# Varying a minibinder against Rhodospirillum rubrum Cas2

An aspartate stands out at this site, a negative charge on strands otherwise rich in valine and leucine. The target is CRISPR-associated endoribonuclease Cas2 1 from Rhodospirillum rubrum, and its partner is a 68-residue minibinder.

Target sequence: MGTRRSNAEHAYVVAYDIADPKRWRQVFKTMKGYGQWVQLSVFQCRLDGGRRIAMASILESLIDRETDHVLMLDLGPAEDVDLAVESLGKAFETLERQAMII

Starting binder: MKYLEKLPFAEKMHGILTTAFSIVDKAIKDPEYKRELFEMIADFARSPLEPHGIEFYAFGGDFKIIVN

The two are predicted to dock like this:
């Protein structure tokens, strides 16, 4: 009996705008468990369907739907998407002013 | 200084969008899908106070699933 867990992994970009700083930190902590922080309120993730659903469920429980907004983009099967250059060492044109939050 | 008070929010949103655009630009080879994702990112910035919650755009024809 083979396991097919990573067979269905997709790559995702998750961006969020959270109005309350306390909720912002809770969302950030959640995202650190599911993906790699890029900068600001943006993460990249490789997730199978179960982990995506789990992440979305936690985010739904944390955010205030009246003021908070989360964008989750499915980039397609992770095997078809190269996220290797998205590690934390590479800032875009926003450069060095974004502090590394580790 | 009145304009600068709005600038920090706009600057944060601009940074978020730029980051997301760059990831998509590097990761997606299909120019048509890349354009679709760019439009979703741009739409995110145009409605910071109206469509709240989680917007999920699925790959493969079921994209744009909006969680109310």
């Amino acid at each position: 009996m083979g396991t097919r867990r990573s067979n269905a992994e997709h790559a995702y970009v998750v961006a969020y705008d959270i109005a309350d700083p306390k909720r912002w930190r809770q969302v950030f902590k959640t995202m650190k468990g599911y993906g790699q922080w890029v900068q600001l309120s943006v993460f990249q993730c490789r997730l199978d369907g179960g982990r995506r659903i789990a992440m979305a469920s936690i985010l739904e429980s944390l955010i205030d739907r009246e003021t908070d907004h989360v964008l989750m983009l499915d980039l397609g099967p992770a095997e078809d998407v190269d996220l290797a250059v998205e590690s934390l060492g590479k800032a875009f044109e926003t450069l060095e002013r974004q502090a590394m939050i580790i | 200084m009145k304009y600068l008070e709005k600038l920090p929010f706009a600057e944060k949103m601009h940074g978020i969008l730029t980051t997301a655009f760059s990831i998509v630009d590097k990761a997606i080879k299909d120019p048509e899908y890349k354009r679709e994702l760019f439009e979703m990112i741009a739409d995110f910035a145009r409605s910071p106070l109206e469509p709240h919650g989680i917007e999920f755009y699925a790959f493969g024809g079921d994209f744009k699933i909006i969680v109310n």

All structures and binding outcomes here are computed predictions, and none is a laboratory measurement.

At the start, the binder's first helix lies against that aspartate, target Asp17, and the target stretch from Val38 to Val42. The second helix covers target His69, Leu71 and Leu73, and a binder strand pairs with the target backbone from Val70 to Asp74. Each design is made from the best one so far, which I call the parent, and is compared with it.

## Design 1: G15I+H52K+F59D

Binder Gly15, in the first helix, grazes target Gln39 and Leu40. Loop residue His52 rests on target Arg65, Glu66 and Thr67, and strand residue Phe59 on target His10, Asp74, Gly76 and Pro77. The variant is predicted to bind far less strongly.

No reliable pose emerges. Replacing an aromatic ring with a carboxylate near target Asp74 could be costly, as could crowding at binder position 15, but this design cannot separate the effects.

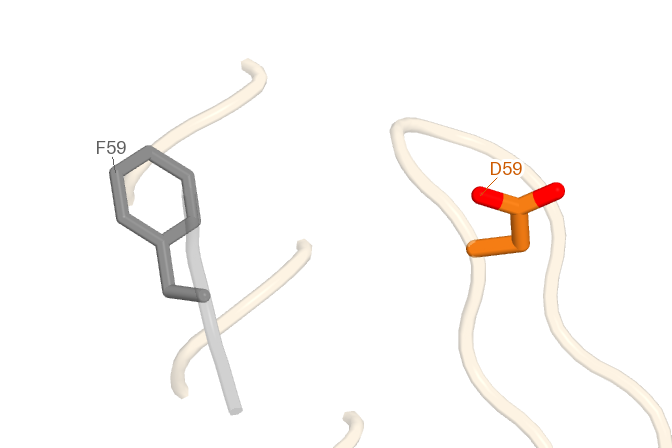
F59D with the old binder overlaid on the new pose, old side chain gray and new orange; target residues, blue in close-ups, are too distant to appear here. Each close-up shows one of several predicted models, with close polar atoms joined by dashes; the description keeps to bonds found in a majority of the models.

## Design 2: Y33W+I54K+V67Y

Tyr33, in the binder's second helix, touches target Leu75 and hydrogen bonds to the Asp74 backbone. In the binder's loops, Ile54 meets target Ala56, Leu59, Glu60 and Val70, while Val67 has no lasting partner. Carrying these changes, the binder is about unchanged in predicted binding.

The pose moves, and Trp33, Lys54 and Tyr67 hydrogen bond to the backbones of target Leu75, Glu66 and Ala56, respectively. These gains may offset the lost hydrophobic packing. The changes are not kept.

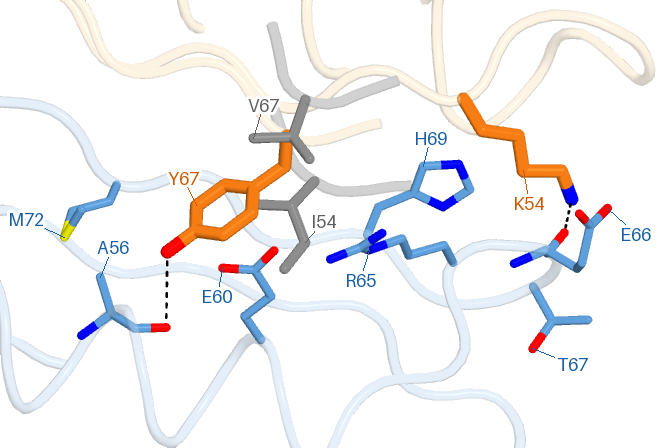
I54K and V67Y near target Ala56, Glu60, Glu66 and His69, with the old binder overlaid on the new pose.

## Design 3: H52K

Binder His52 lies along target Arg65 to Thr67 and hydrogen bonds to the Glu66 backbone. Set against the parent, the variant's computed binding is indistinguishable.

Lys52 leans on target His69 instead, so the histidine's contacts seem replaceable. H52K alone is therefore unlikely to explain design 1. The parent stays.

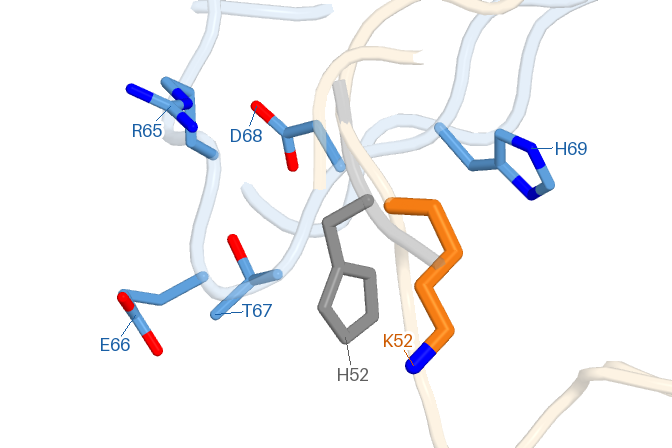
H52K beside the target stretch from Arg65 to His69.

## Design 4: M13K

Met13, in the binder's first helix, sits against target Asp17. The modelled interface after M13K is plausibly less stable.

Lys13 does form a salt bridge with that aspartate, but other contacts go, including binder Thr19 packing with target Gln39 and binder Leu37 with target Leu73. A charge must shed water to enter an interface, and the ion pair may not repay that cost here.

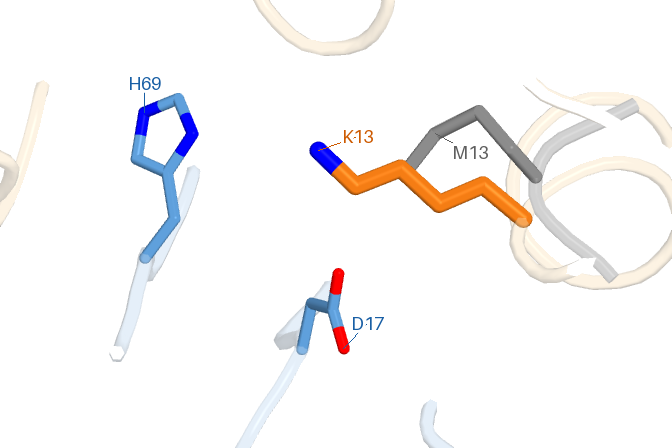
M13K with target Asp17 and His69.

## Design 5: G53L

Binder Gly53, in the loop before the strand, makes backbone hydrogen bonds with target Asp68 and Val70. Predicted affinity after G53L is reduced.

Leu53 reaches target Glu60, Ile63 and Val70, but the binder shifts and its Phe44 leaves target Tyr16 and His69. Making room for a side chain in this loop probably disturbs better packing elsewhere.

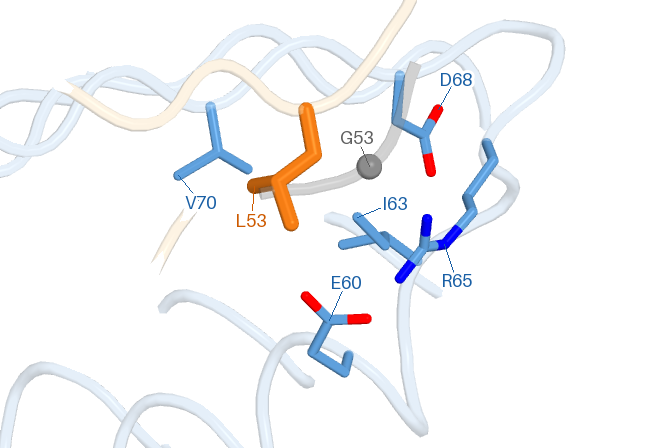
G53L among target Glu60, Ile63, Arg65, Asp68 and Val70.

## Design 6: I23V+F44E

Binder Ile23, in the first helix, contacts target Val13 and Val38. Phe44, in the second, covers target Tyr16, His69 and Leu71. Judged against the parent, the pair confers greatly diminished binding in the prediction.

The binder can no longer be placed with confidence. I suspect the glutamate, which puts a charge where a ring covers a largely nonpolar surface, although the shorter valine may contribute.

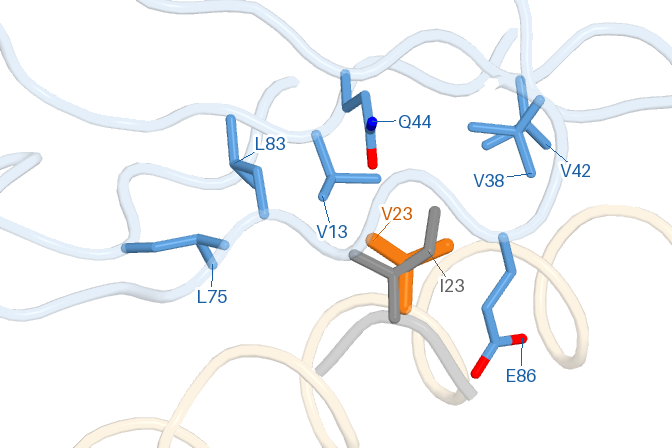
I23V with target residues including Val13, Val38, Val42 and Leu75.

## Design 7: F9H

Phe9, in the binder's first helix, only brushes target Asp17. The F9H variant is predicted to bind more strongly.

His9 hydrogen bonds to the aspartate, which a phenyl ring cannot do. In this pose, that bond seems to outweigh the lost contact between binder Met40 and target Leu73. This design becomes the parent.

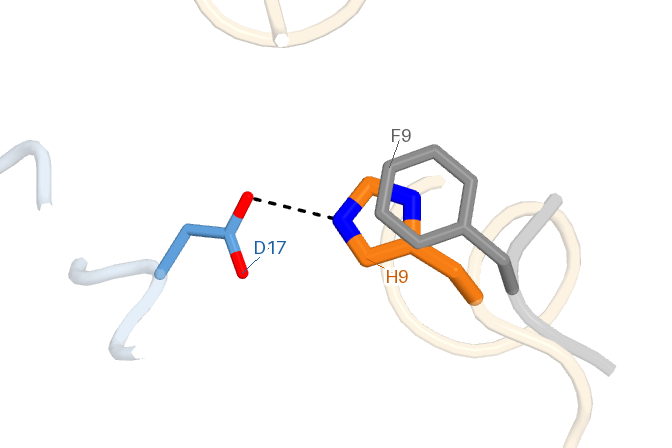
F9H next to target Asp17.

## Design 8: T19H

Binder Thr19, further along the first helix, nestles against target Val38, Gln39 and Val42. With T19H, the binder is predicted to be impaired in binding relative to the parent.

His19 keeps those partners, adds target Ala91 and hydrogen bonds to target Gln39, so its own contacts don't explain the drop. Binder Ile16 loses target Ser41, which may mean that the larger ring nudges the helix out of place.

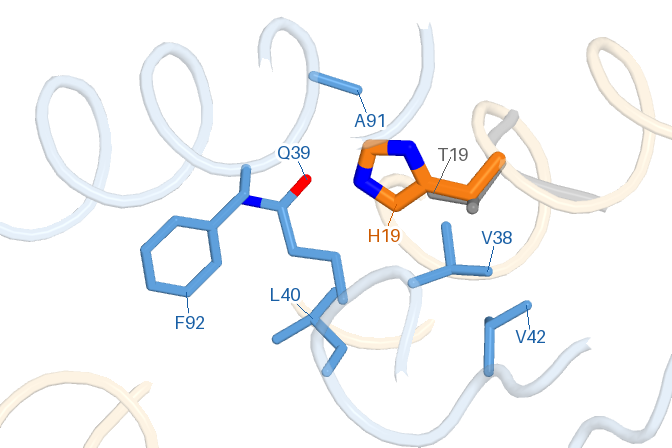
T19H with target Val38, Gln39, Val42 and Ala91 among its neighbours.

## Design 9: H52K

In the current parent, the binder's loop residue His52 rests on target His69. When the variant is compared with that parent, modelled binding comes out about equal.

Lys52 keeps only a glancing contact there, and binder Glu55 also lets go of target His69. The histidine at position 52 again looks dispensable, and the change is not kept.

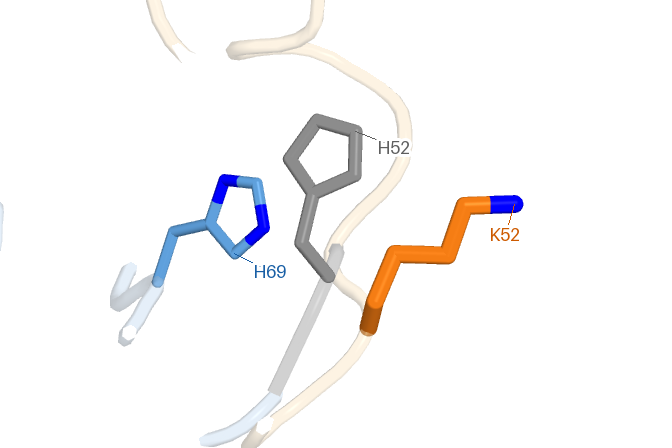
H52K beside target His69.

## Design 10: T18M+K29N+A58L

Binder Thr18 in the first helix and Lys29 in the following loop have no consistent target contact, while strand residue Ala58 touches target Asp74. The resulting interface is expected to be as stable as before.

Met18 skims target Gln98, and Asn29 and Leu58 hold nothing steadily. The pose shifts, and binder Gly53 loses its backbone bonds while binder Met1 gains target Trp24, Phe28 and Trp37, perhaps an even trade. The parent stays.

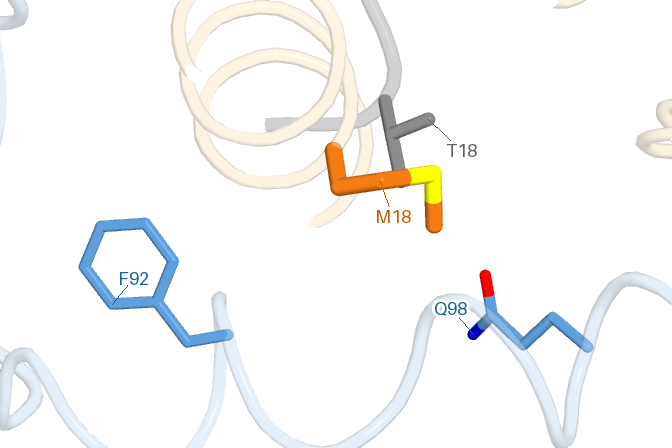
T18M near target Phe92 and Gln98.

## Design 11: E55K

Glu55, on the binder's strand, hydrogen bonds to target His69 and pairs with the backbones of target Val70 and Met72. Expected affinity after this charge reversal is essentially unchanged.

The binder repositions and Lys55 finds no steady partner. This part of the strand pairing may matter less than its tidy geometry suggests, or new packing by binder Met1 may compensate. E55K is not carried forward.

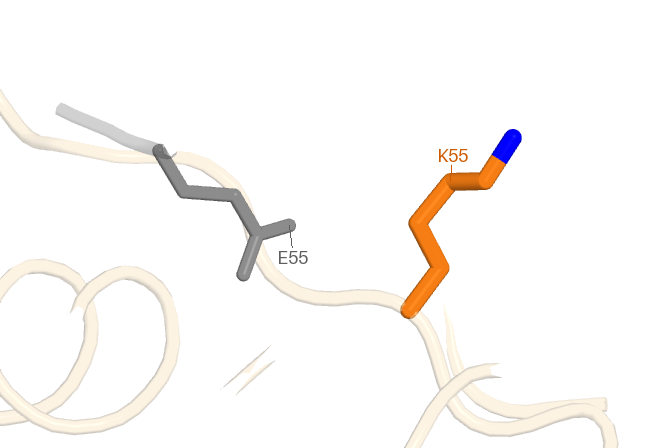
E55K with the old binder overlaid on the new pose and no target residue near enough to draw.

## Design 12: T18S+S47A

Neither binder Thr18, in the first helix, nor Ser47, in the second, holds a steady contact with the target. Relative to the parent, the pair confers much better predicted binding.

Ala47 now touches target His69, while Ser18 remains free. In the shifted pose, binder Lys12 forms a salt bridge with target Asp17 and binder Met40 regains target Leu73, although the hydrogen bonds from binder His9 and Gly53 disappear. Alanine favors a helix more than serine does and may help it settle, but neither change is tested alone. This is the new parent.

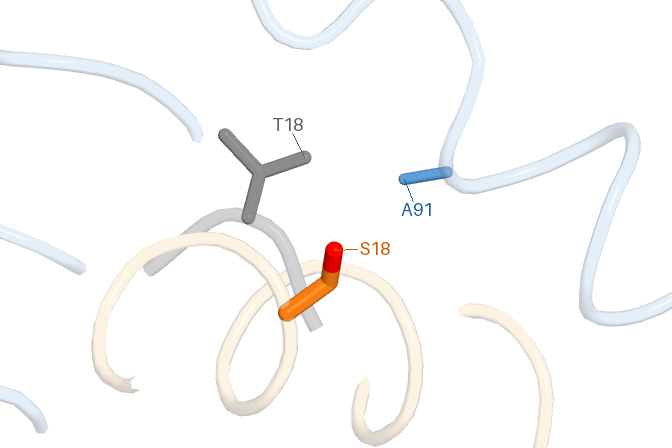
T18S near target Ala91, with the old binder overlaid on the new pose.

## Design 13: H9F

Binder His9 now makes only marginal contact with target Asp17, and this change restores the starting residue. The H9F variant is predicted to bind about as strongly as the parent.

Phe9 lies against the aspartate. This fits design 7 if histidine's advantage depends on its hydrogen bond, which the present pose lacks. The parent keeps His9.

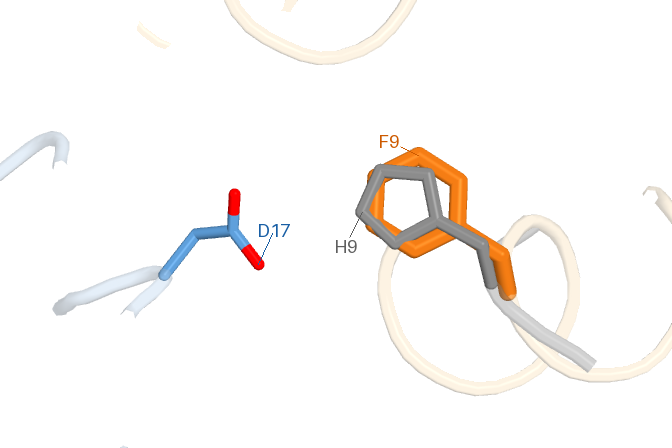
H9F next to target Asp17.

## Design 14: E11M+K12N

In the binder's first helix, Glu11 touches target Leu95 and Lys12 makes the salt bridge with target Asp17. Carrying both changes, the binder is severely impaired in predicted binding.

Met11 has no stable partner, and Asn12 just reaches target Leu40. The pose moves, and binder Thr19 loses its packing against target Val38 and Gln39. The missing salt bridge is the likeliest cause, though E11M could share the blame.

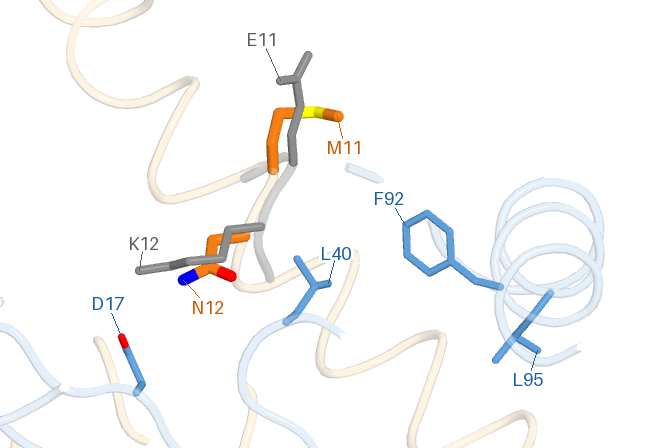
K12N and E11M with target Asp17, Leu40, Phe92 and Leu95.

## Design 15: K2N+H9F+P48V

Binder Lys2, near the N terminus, has no regular partner, and His9 grazes target Asp17. Pro48, in the second helix, contacts target Asp17 and His69. Set against the parent, the variant's computed binding is superior.

The pose adjusts, with Val48 keeping the proline's partners, Phe9 resting on target Asp17 and Asn2 staying free. Since H9F alone is neutral, P48V is a reasonable guess at the cause: valine restores a backbone NH to the helix while remaining compact and nonpolar. It is not isolated, however, and all three changes pass into the new parent.

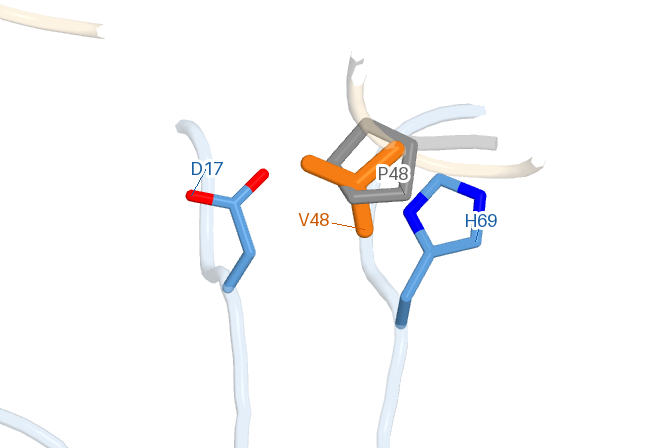
P48V beside target Asp17 and His69, with the old binder overlaid on the new pose.

## Design 16: E32W

Glu32, early in the binder's second helix, makes no sustained target contact. The modelled interface after E32W is plausibly just as stable.

Trp32 makes none either. A large hydrophobic ring presumably adds little when it has no surface to cover, and the parent stays.

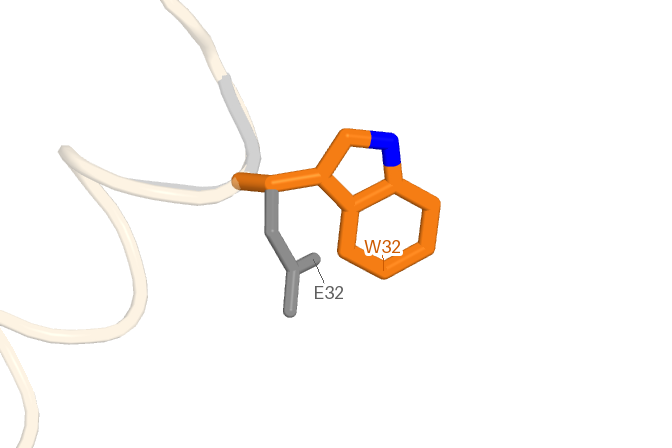
E32W with the old binder overlaid on the new pose and no target residue within drawing range.

## Design 17: M40V+V48Y

Both positions lie in the binder's second helix, Met40 against target Leu73 and Val48 against target Asp17 and His69. Predicted affinity after these changes is sharply reduced.

Both new residues keep those partners, and Tyr48 even hydrogen bonds to target Asp17. But the pose shifts, so that binder Phe9 and Met13 lose the aspartate and binder Ile16 loses target Leu40. The bulky tyrosine may displace the first helix, though a cost from the shorter, branched Val40 cannot be excluded.

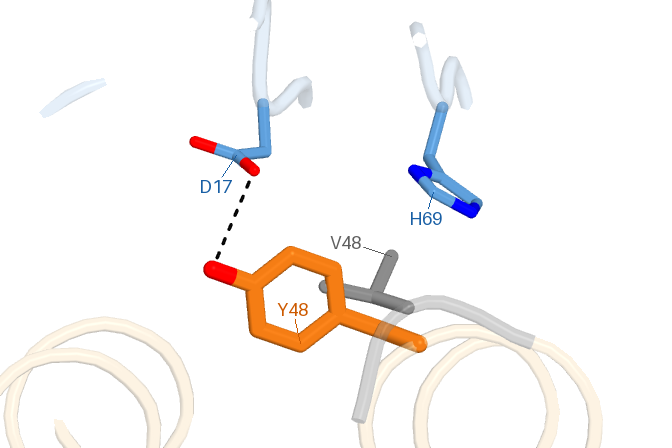
V48Y with target Asp17 and His69.

## Design 18: I28L+L37M+A47Q

Binder Ile28, in the loop between the helices, sits on target Leu75. In the second helix, Leu37 lightly touches target Leu73 to Leu75, and Ala47 brushes target His69. Judged against the parent, the trio confers weaker modelled binding.

Leu28 keeps its partner, Met37 settles on target Leu73 and Leu75, and Gln47 on target His69. Meanwhile, binder Phe9, Ile16 and Ile41 lose target Asp17, Ser41 and Leu71, respectively. The local gains may come at the expense of the overall fit, and the changes are dropped.

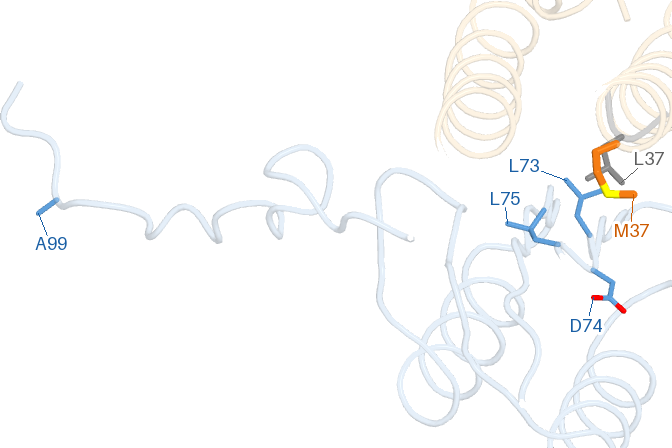
L37M near target Leu73, Asp74, Leu75 and Ala99.

## What this target wants from a binder

The overall best is design 15, which differs from the start by K2N+T18S+S47A+P48V, with position 9 back at phenylalanine. It is predicted to bind far better than the start, through a confidently modelled interface.

Final binder: MNYLEKLPFAEKMHGILSTAFSIVDKAIKDPEYKRELFEMIADFARAVLEPHGIEFYAFGGDFKIIVN

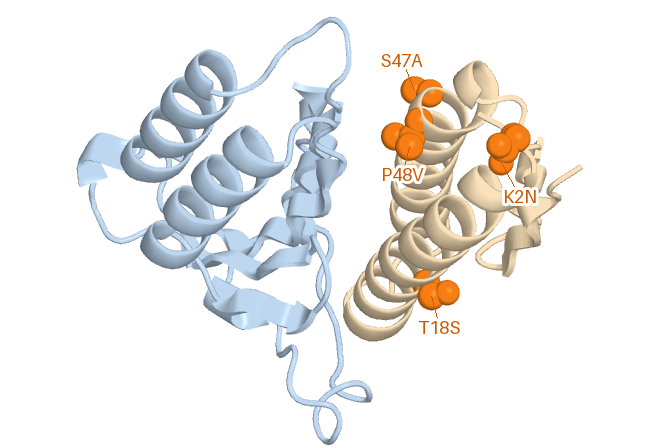
The whole final complex, with the target pale blue, the binder pale orange and the side chains that differ from the start as orange spheres.

The predictions favor two helices laying mostly nonpolar side chains across the target's strands. From the first, Ile16 covers target Leu40 to Val42, Ile23 meets target Val13, and compact Thr19 hydrogen bonds to target Gln39. From the second, Met40 and Ile41 share target Leu73, aromatic Phe44 spans target Ala15, Tyr16 and His69 to Leu71, and Tyr33 bonds to the backbone of target Asp74. Between them, binder Ile28 covers target Leu75.

Around target Asp17, placement seems to matter as much as chemistry. The favored binder has lysine at 12 for the salt bridge, methionine at 13, and small nonpolar residues at 47 and 48. Position 9 takes phenylalanine or histidine, with histidine ahead only in the pose where it hydrogen bonds. Binder positions 32, 52 and 55 tolerate the substitutions tried.

The predictions argue against lysine at binder position 13, histidine at 19 and leucine in place of Gly53. With less certainty, because those changes come in groups, they also disfavor acids replacing Phe44 or Phe59, removal of Lys12, and a bulky ring at 48. A new hydrogen bond or salt bridge appears to be a poor bargain when it loosens the first helix's packing.